# Fitting a nanobody to a bacterial plasmid stabilization protein

This site poses a problem of mixed chemistry. Nonpolar side chains on its strands and loops lie beside charged groups and exposed backbone, so a binder has to cover greasy surface without stranding polar atoms away from water. The target is a bacterial plasmid stabilization system protein, and the binder is a 123-residue nanobody.

Target sequence: MLEIGFKPSFIKQFKQLEKDLRQEVEEKIELLKDKRNHATLKVHKLHGPLPGYWSFSVNYKTKIVFEQSGNEIVLLAIGNHDVYKN

Starting binder: EVQLVESGGGLVKPGGSLRLSCAASGFTLDDFRSAWFRQAPGKEREFVSAIRYSGRTYYADSVKGRFTISRDNAKNSLYLQMNSLRAEDTAVYYCAADIVYLADGEWQTTLVWGQGTLVTVSS

Backbone model:
Amino acid sequence: MLEIGFKPSFIKQFKQLEKDLRQEVEEKIELLKDKRNHATLKVHKLHGPLPGYWSFSVNYKTKIVFEQSGNEIVLLAIGNHDVYKN
Amino acid sequence: EVQLVESGGGLVKPGGSLRLSCAASGFTLDDFRSAWFRQAPGKEREFVSAIRYSGRTYYADSVKGRFTISRDNAKNSLYLQMNSLRAEDTAVYYCAADIVYLADGEWQTTLVWGQGTLVTVSS
């Protein structure tokens, strides 16, 4: 099981979410702790000059960026995007 | 507007010490990873040191044990303490921040660079 840490600004974003979305985020974070769920969560690396940034999907429009080092994950930010408005 | 401004470069003798500073504006350094790179005359820009959001630090092998990266969130600034300086440390030193943003439904990253500060190590 991976250990989950939280950036303070992530916690602030999380507390501002509506109740249903907060619950969905919590459920997906529990799934994230087990690497066997990462395909379902669409976990993937971000391309960039410094390695270690990753993303997973909460739902179709909500994705969370996180940093991973060894067995530790730090959740950094929650992003929302309307996939129909490209 | 996002900006990074380096300072603290100068001329120093071999074996000496120097502390570089990088002041960030338009964003919070604490929100992103920060790094130092350097470019010697006639060479490609190379990685020196980084600090992840978690506070975990990384160093190029050539500077391990001599350089220390740090961050002061209250001053929104990044630092590089350079000890036991050598002639091969002569370079322009650049501060960089690894900005993470959402574009077209996907998280992406890019580096924001400062203009650089010159460090010369010479007898």

All structures and binding outcomes here are computed, not measured. Numbering runs sequentially along each chain and follows no antibody scheme. Each round applies its swaps to the baseline, the best design so far.

## The CDR2 edge and the CDR3 loop

After R56Q+D104S, is the binder predicted to hold the target more or less avidly? Apparently neither, so the baseline stays. In CDR2, Gln56 keeps the arginine's hydrogen bond to target Ser69 but loses its packing there. In CDR3, Asp104 only grazes target His81, and serine finds no steady partner. The lost contacts seem to count for little.

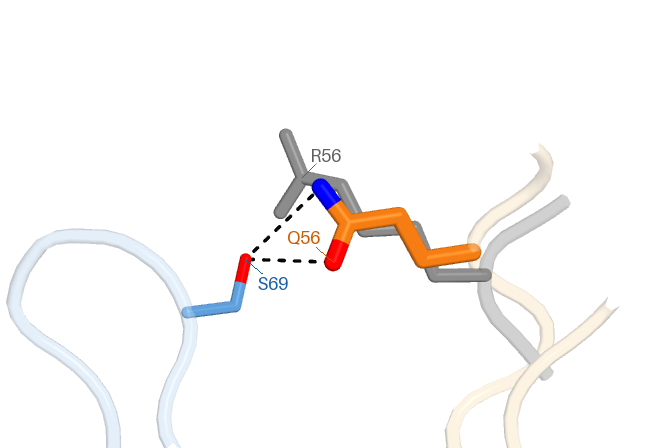
R56Q is shown beside target Ser69, with the old side chain gray, the new one orange and the target blue. In every panel, a dashed line is a polar contact in that particular model; some don't hold up in repeat predictions, and the text doesn't count them.

Does the W107M+Q108V variant retain less predicted affinity than the baseline? Yes, it retains less, and it is set aside. Binder Trp107 lies against target Leu46, Lys63, Val65 and Ala77 through Gly79, and hydrogen-bonds to the Lys63 backbone, while Gln108 merely brushes target Leu46. The variant cannot be placed reliably, but losing the broad indole ring is the likelier cause.

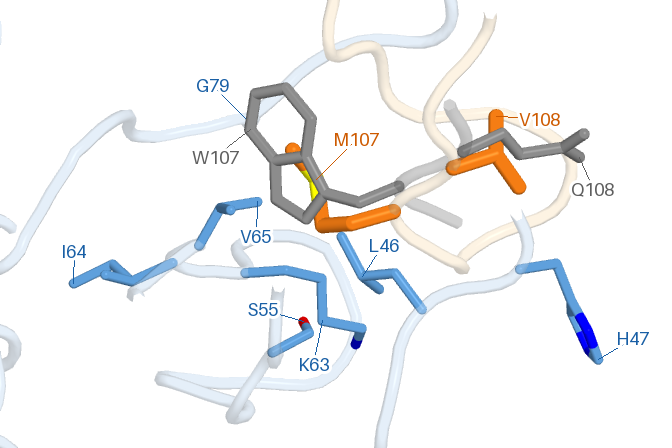
W107M+Q108V is shown with target Leu46, Lys63, Val65 and Gly79.

If the baseline acquires D98Y+G105N, which way does modelled binding move? Downward, most likely, so neither swap is kept. Binder Asp98 rests on target Leu50 and Tyr53, and the Gly105 backbone hydrogen-bonds to target Lys63 and His81. A bulky tyrosine might crowd the target loop, though without a trustworthy pose that remains a guess.

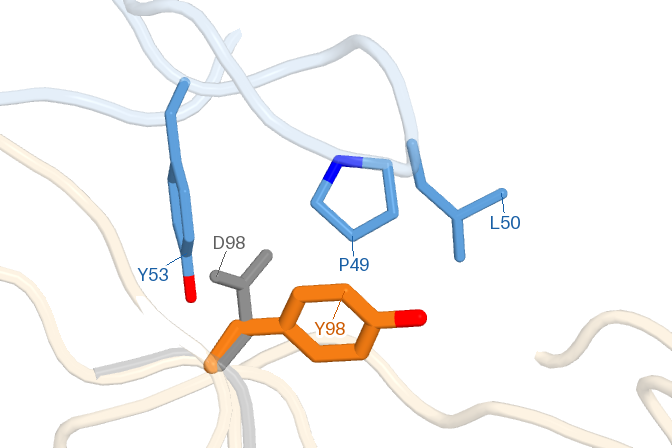
D98Y is shown with target Pro49, Leu50 and Tyr53.

Would leaving S54T+G105D out of the panel mean missing a better binder? No, it is predicted to bind about the same, and the baseline stands. Binder position 54 stays peripheral. Asp105 keeps the backbone bond to target Lys63 and trades the one to His81 for packing. Elsewhere, binder Arg33 gains a salt bridge to target Glu67 while Asp31 loses its bridge to target Lys7, perhaps an even exchange.

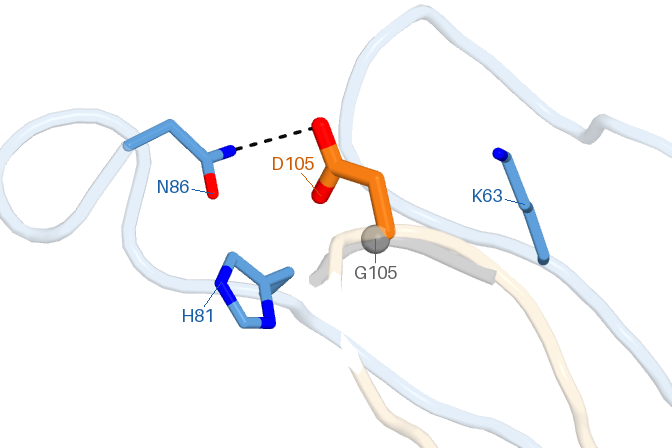
G105D is shown with target Lys63, His81 and Asn86.

## Around the target's Leu50 to Tyr53 loop

Does R33H+G105A compromise predicted recognition of the target? No, recognition improves, and this becomes the baseline. In CDR1, His33 keeps the arginine's hydrogen bonds to target Pro51 and Tyr53, leaves Leu50 and touches Glu67. Ala105 leans on target His81 in place of glycine's backbone bonds, and binder Phe32 now reaches target Tyr53 and Leu76. The added packing may help, but neither swap can claim the gain alone.

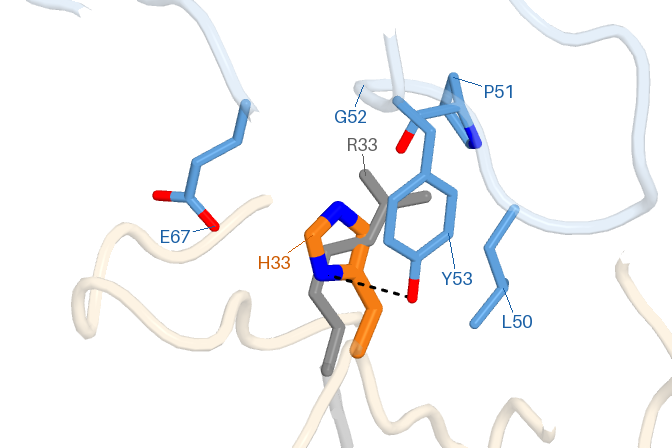
R33H is shown with target Leu50, Pro51, Tyr53 and Glu67.

After H33I+L102F, is binding expected to be more or less avid? Far more avid, it seems, and both swaps carry forward. Ile33 gives up histidine's side-chain hydrogen bonds, keeps the backbone bond to target Tyr53, and nestles against Leu50, Gly52 and Tyr53. Phe102 covers target Gly79 and Asn80, though not the His81 that leucine reaches. Binder Ala50 and Arg52 also settle onto target Pro51. A plausible reading is that this largely nonpolar loop prefers a fitted hydrocarbon, although the new aromatic ring may contribute too.

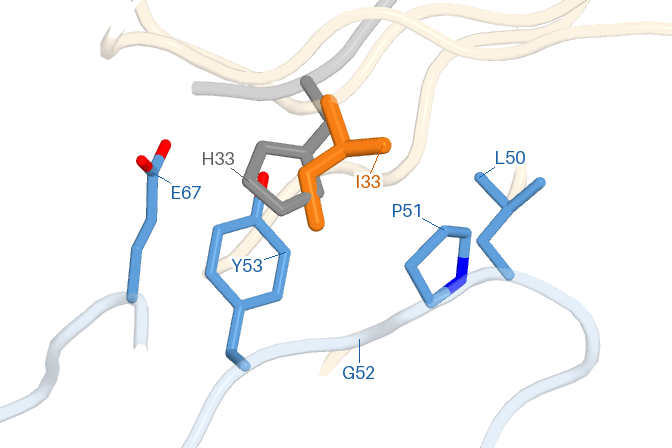
H33I is shown with target Leu50, Pro51, Gly52 and Tyr53.

Does I33T+Y53L retain less computed affinity than the baseline? Yes, it retains less, and it is not adopted. Thr33 loses isoleucine's contact with target Gly52, and binder Ala35 and Phe47 slip off target Leu50. Binder Leu53 picks up target Tyr53 and a backbone bond to Lys7 but leaves Leu76. Thinner nonpolar cover around the loop may outweigh those additions.

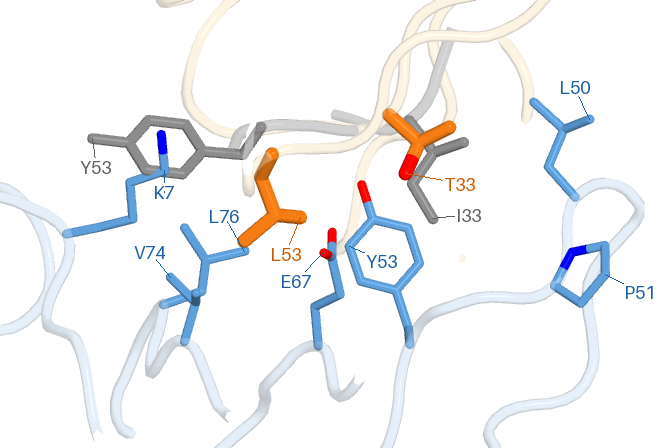
I33T+Y53L is shown with target Lys7, Leu50, Tyr53, Val74 and Leu76.

Suppose the baseline takes on R52L+V100P: which way does predicted binding go? Upward, most likely, making this the new baseline. Leu52 still touches target Glu67 but drops arginine's contacts with Pro51 and Gly52. Pro100 sits on target Tyr53 as valine does, while binder Asp31 engages target Lys7 more fully and Phe47 reaches target Pro51. Proline may stiffen CDR3 in a useful shape, but the contacts alone do not settle the cause.

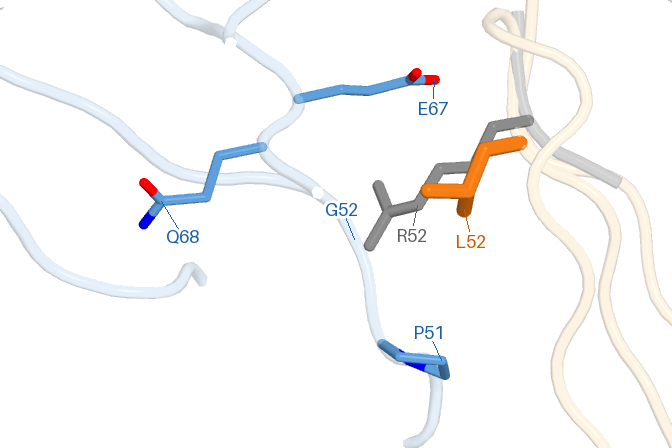
R52L is shown with target Pro51, Gly52, Glu67 and Gln68.

Would dropping Y53V+D98G mean overlooking a better predicted binder? No, it binds about the same in the model, so the baseline holds. Binder Val53 keeps target Leu76 and the backbone bond to Glu67, adding packing on Glu67 as it leaves Lys7 and Val74. Gly98 loses aspartate's packing but keeps its backbone bond to target Tyr53. Backbone contacts may be what matters at these positions.

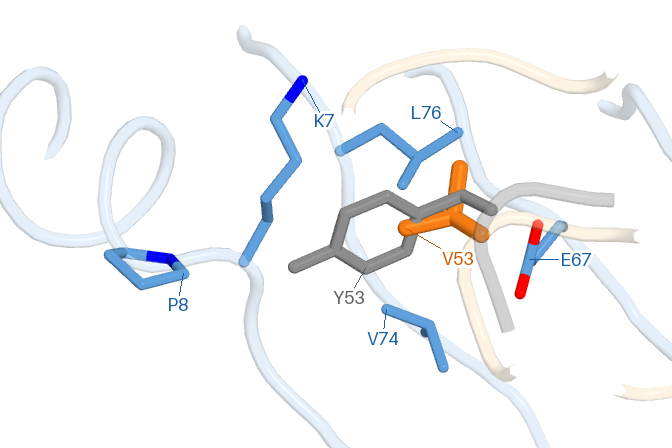
Y53V is shown with target Lys7, Glu67, Val74 and Leu76.

## The strand surface around target Val65

Is I33Y+W107F predicted to compromise recognition? Yes, severely, and the baseline is unchanged. Phe107 touches only target Leu46 and Val65, and it lacks the ring NH that lets tryptophan bond to the Lys63 backbone. Tyr33 reaches target Leu50 and Pro51 but loses the backbone bond to Tyr53. Either swap could be costly, though the shrunken footprint suggests that phenylalanine is a poor stand-in for tryptophan.

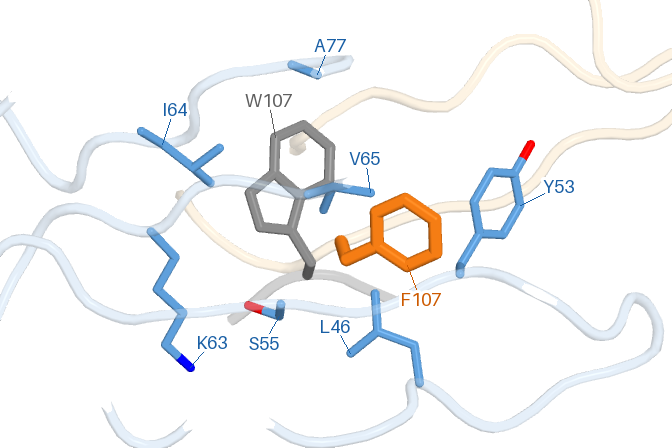
W107F is shown with target Leu46, Lys63, Val65 and Ala77.

With E106F+W107V, does the modelled binder hold on more or less avidly? Much less avidly, it seems, so both swaps are discarded. Val107 reaches target Leu46, Lys63 and Val65, but the backbone hydrogen bond and the stretch from Ala77 to Gly79 are lost. Phe106 only skims target Lys63, where glutamate forms a salt bridge. Greasiness alone apparently cannot replace shape and polar pairing here.

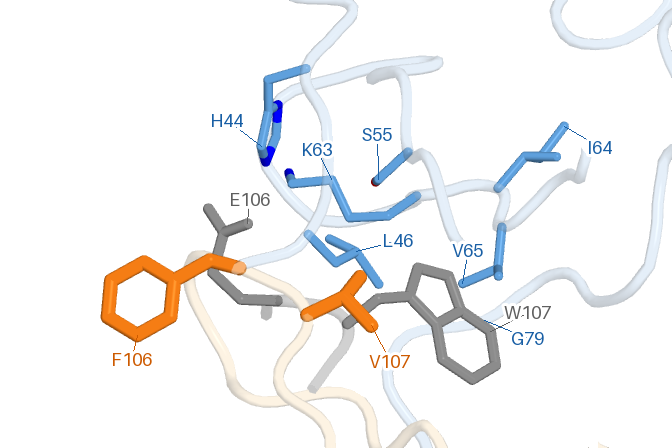
E106F+W107V is shown with target His44, Leu46, Lys63 and Val65.

## The rim at target Lys7 and Ser69

Does L52K+R56S retain less predicted affinity than the baseline? No, it retains about the same, and the baseline remains. Lys52 keeps leucine's contact with target Glu67 and adds Pro51 and a hydrogen bond to the Gln68 backbone. Ser56 still bonds to target Ser69, without arginine's packing. This edge seems to accept quite different side chains.

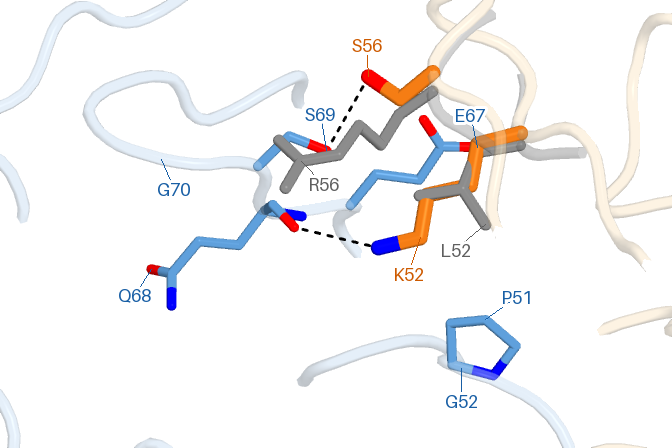
L52K+R56S is shown with target Pro51, Glu67, Gln68 and Ser69.

If D31N+R56Y enters the baseline, where does computed binding move? Probably nowhere, and the swaps are not carried forward. Neutral Asn31 keeps the backbone bond to target Lys7 but loses the salt bridge and packing. Tyr56 rests against target Ser69 without arginine's hydrogen bond. Competition from water may make such polar pairings worth little.

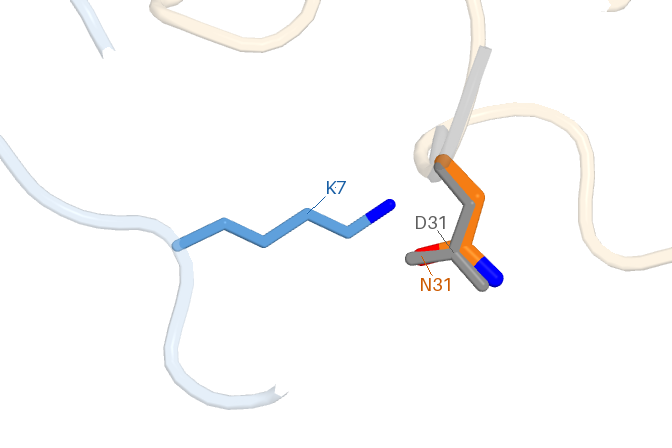
D31N is shown with target Lys7.

## Binder position 53 and the flanks of CDR3

Would omitting Y53K+T109P cost the panel a better binder? No, predicted binding declines sharply, and the baseline stays. Binder Tyr53 lies on target Lys7, Val74 and Leu76, while Thr109 touches target Leu46 and Tyr53 and hydrogen-bonds to the His47 backbone. No dependable pose emerges for the variant. Lysine might repel target Lys7, and proline removes a hydroxyl and could bend CDR3.

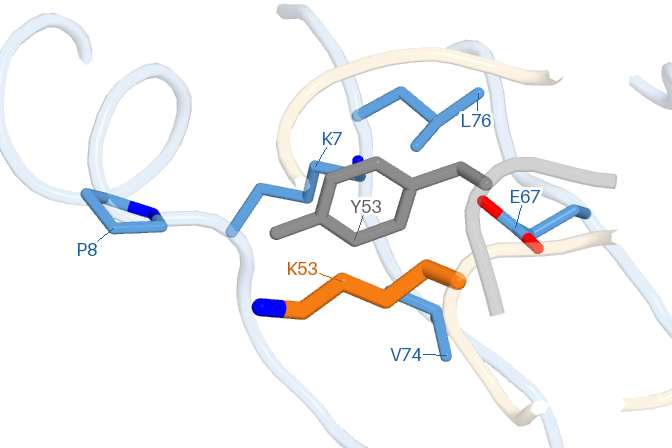
Y53K is shown with target Lys7, Glu67, Val74 and Leu76.

Does I33P+Y53V compromise recognition in the model? Yes, it does, and the pair is left behind. Pro33 has no backbone NH, and it loses isoleucine's hydrogen bond to target Tyr53 along with the Gly52 contact. Binder Val53 keeps target Lys7 and Glu67 but leaves Val74 and Leu76. Since Y53V is tolerated alongside D98G, suspicion falls mainly on proline.

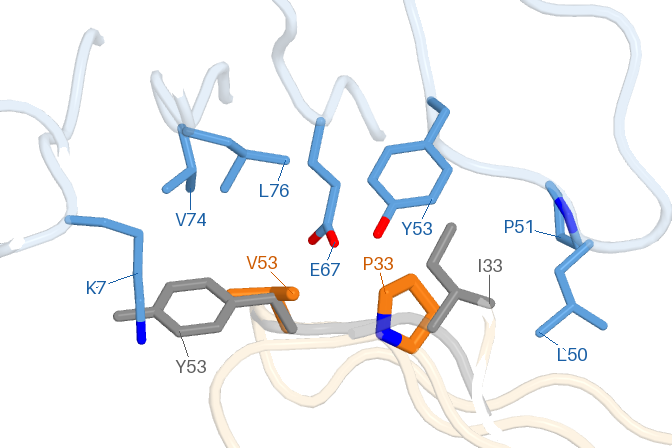
I33P+Y53V is shown with target Lys7, Leu50, Tyr53 and Glu67.

After F102Q+T109M, is predicted binding more or less avid? Far less avid, it seems, so the baseline is retained. In the baseline, Phe102 spans target Gly79 through His81, and Thr109 bonds to the target His47 backbone. Glutamine has no ring and methionine no hydroxyl. Either loss could matter, but the variant's placement is too uncertain to tell.

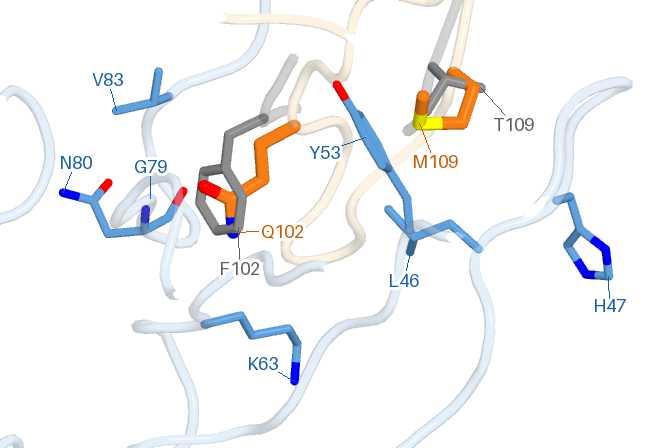
F102Q+T109M is shown with target Leu46, His47, Gly79 and Asn80.

Is Y53V+F102N expected to retain less affinity than the baseline? Yes, far less, and it is not kept. Asn102 touches only target Gly79, giving up Asn80 and His81. Binder Val53 leaves target Val74 but still meets Lys7, Glu67 and Leu76. Given the earlier tolerance of Y53V, the missing phenyl ring at binder position 102 is the likelier cause.

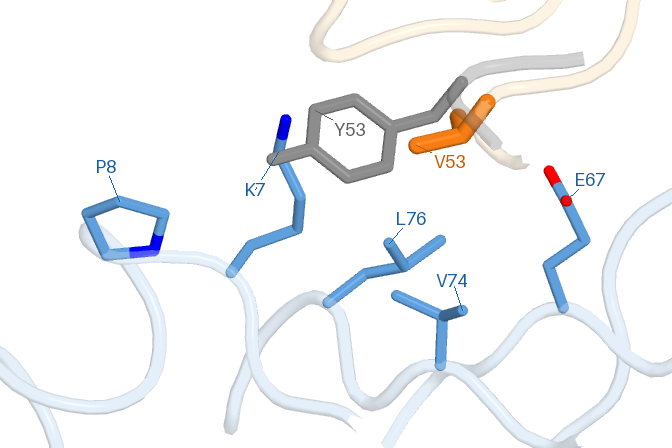
Y53V is shown with target Lys7, Pro8, Glu67, Val74 and Leu76.

## The whole interface

The best design carries R33I+R52L+V100P+L102F+G105A relative to the start. It is predicted to bind far better, with a confidently modelled interface.

Final binder: EVQLVESGGGLVKPGGSLRLSCAASGFTLDDFISAWFRQAPGKEREFVSAILYSGRTYYADSVKGRFTISRDNAKNSLYLQMNSLRAEDTAVYYCAADIPYFADAEWQTTLVWGQGTLVTVSS

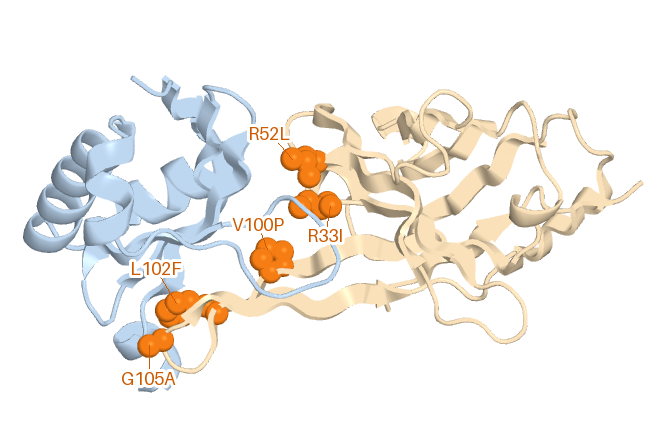
The final complex is shown with the target pale blue, the binder pale orange and the side chains that differ from the start as orange spheres.

Because the swaps come in pairs, preferences at single positions are inferences. In CDR3, the predictions favor tryptophan at 107, spreading across the target strands and bonding to the Lys63 backbone. They also favor phenylalanine at 102, over target Gly79 through His81, and threonine at 109, bonding to the target His47 backbone. Pro100, Ala105 and, in CDR2, Leu52 each belong to an improving pair.

In CDR1, the predictions favor isoleucine at 33, which combines nonpolar packing with a backbone bond to target Tyr53. Nearby, binder Ala35, Phe37 and Phe47 cover target Leu50. Binder positions 31, 52, 54 and 56 appear more forgiving, and 53 can take valine in at least one setting.

The predictions argue against shrinking Trp107, putting a polar amide at 102, replacing Thr109 with proline or methionine, or exchanging Ile33 for threonine, tyrosine or proline. Lysine at 53 and tyrosine at 98 are also suspect. Overall they favor well-fitted nonpolar side chains supported by hydrogen bonds involving backbone, with more freedom at the polar rim.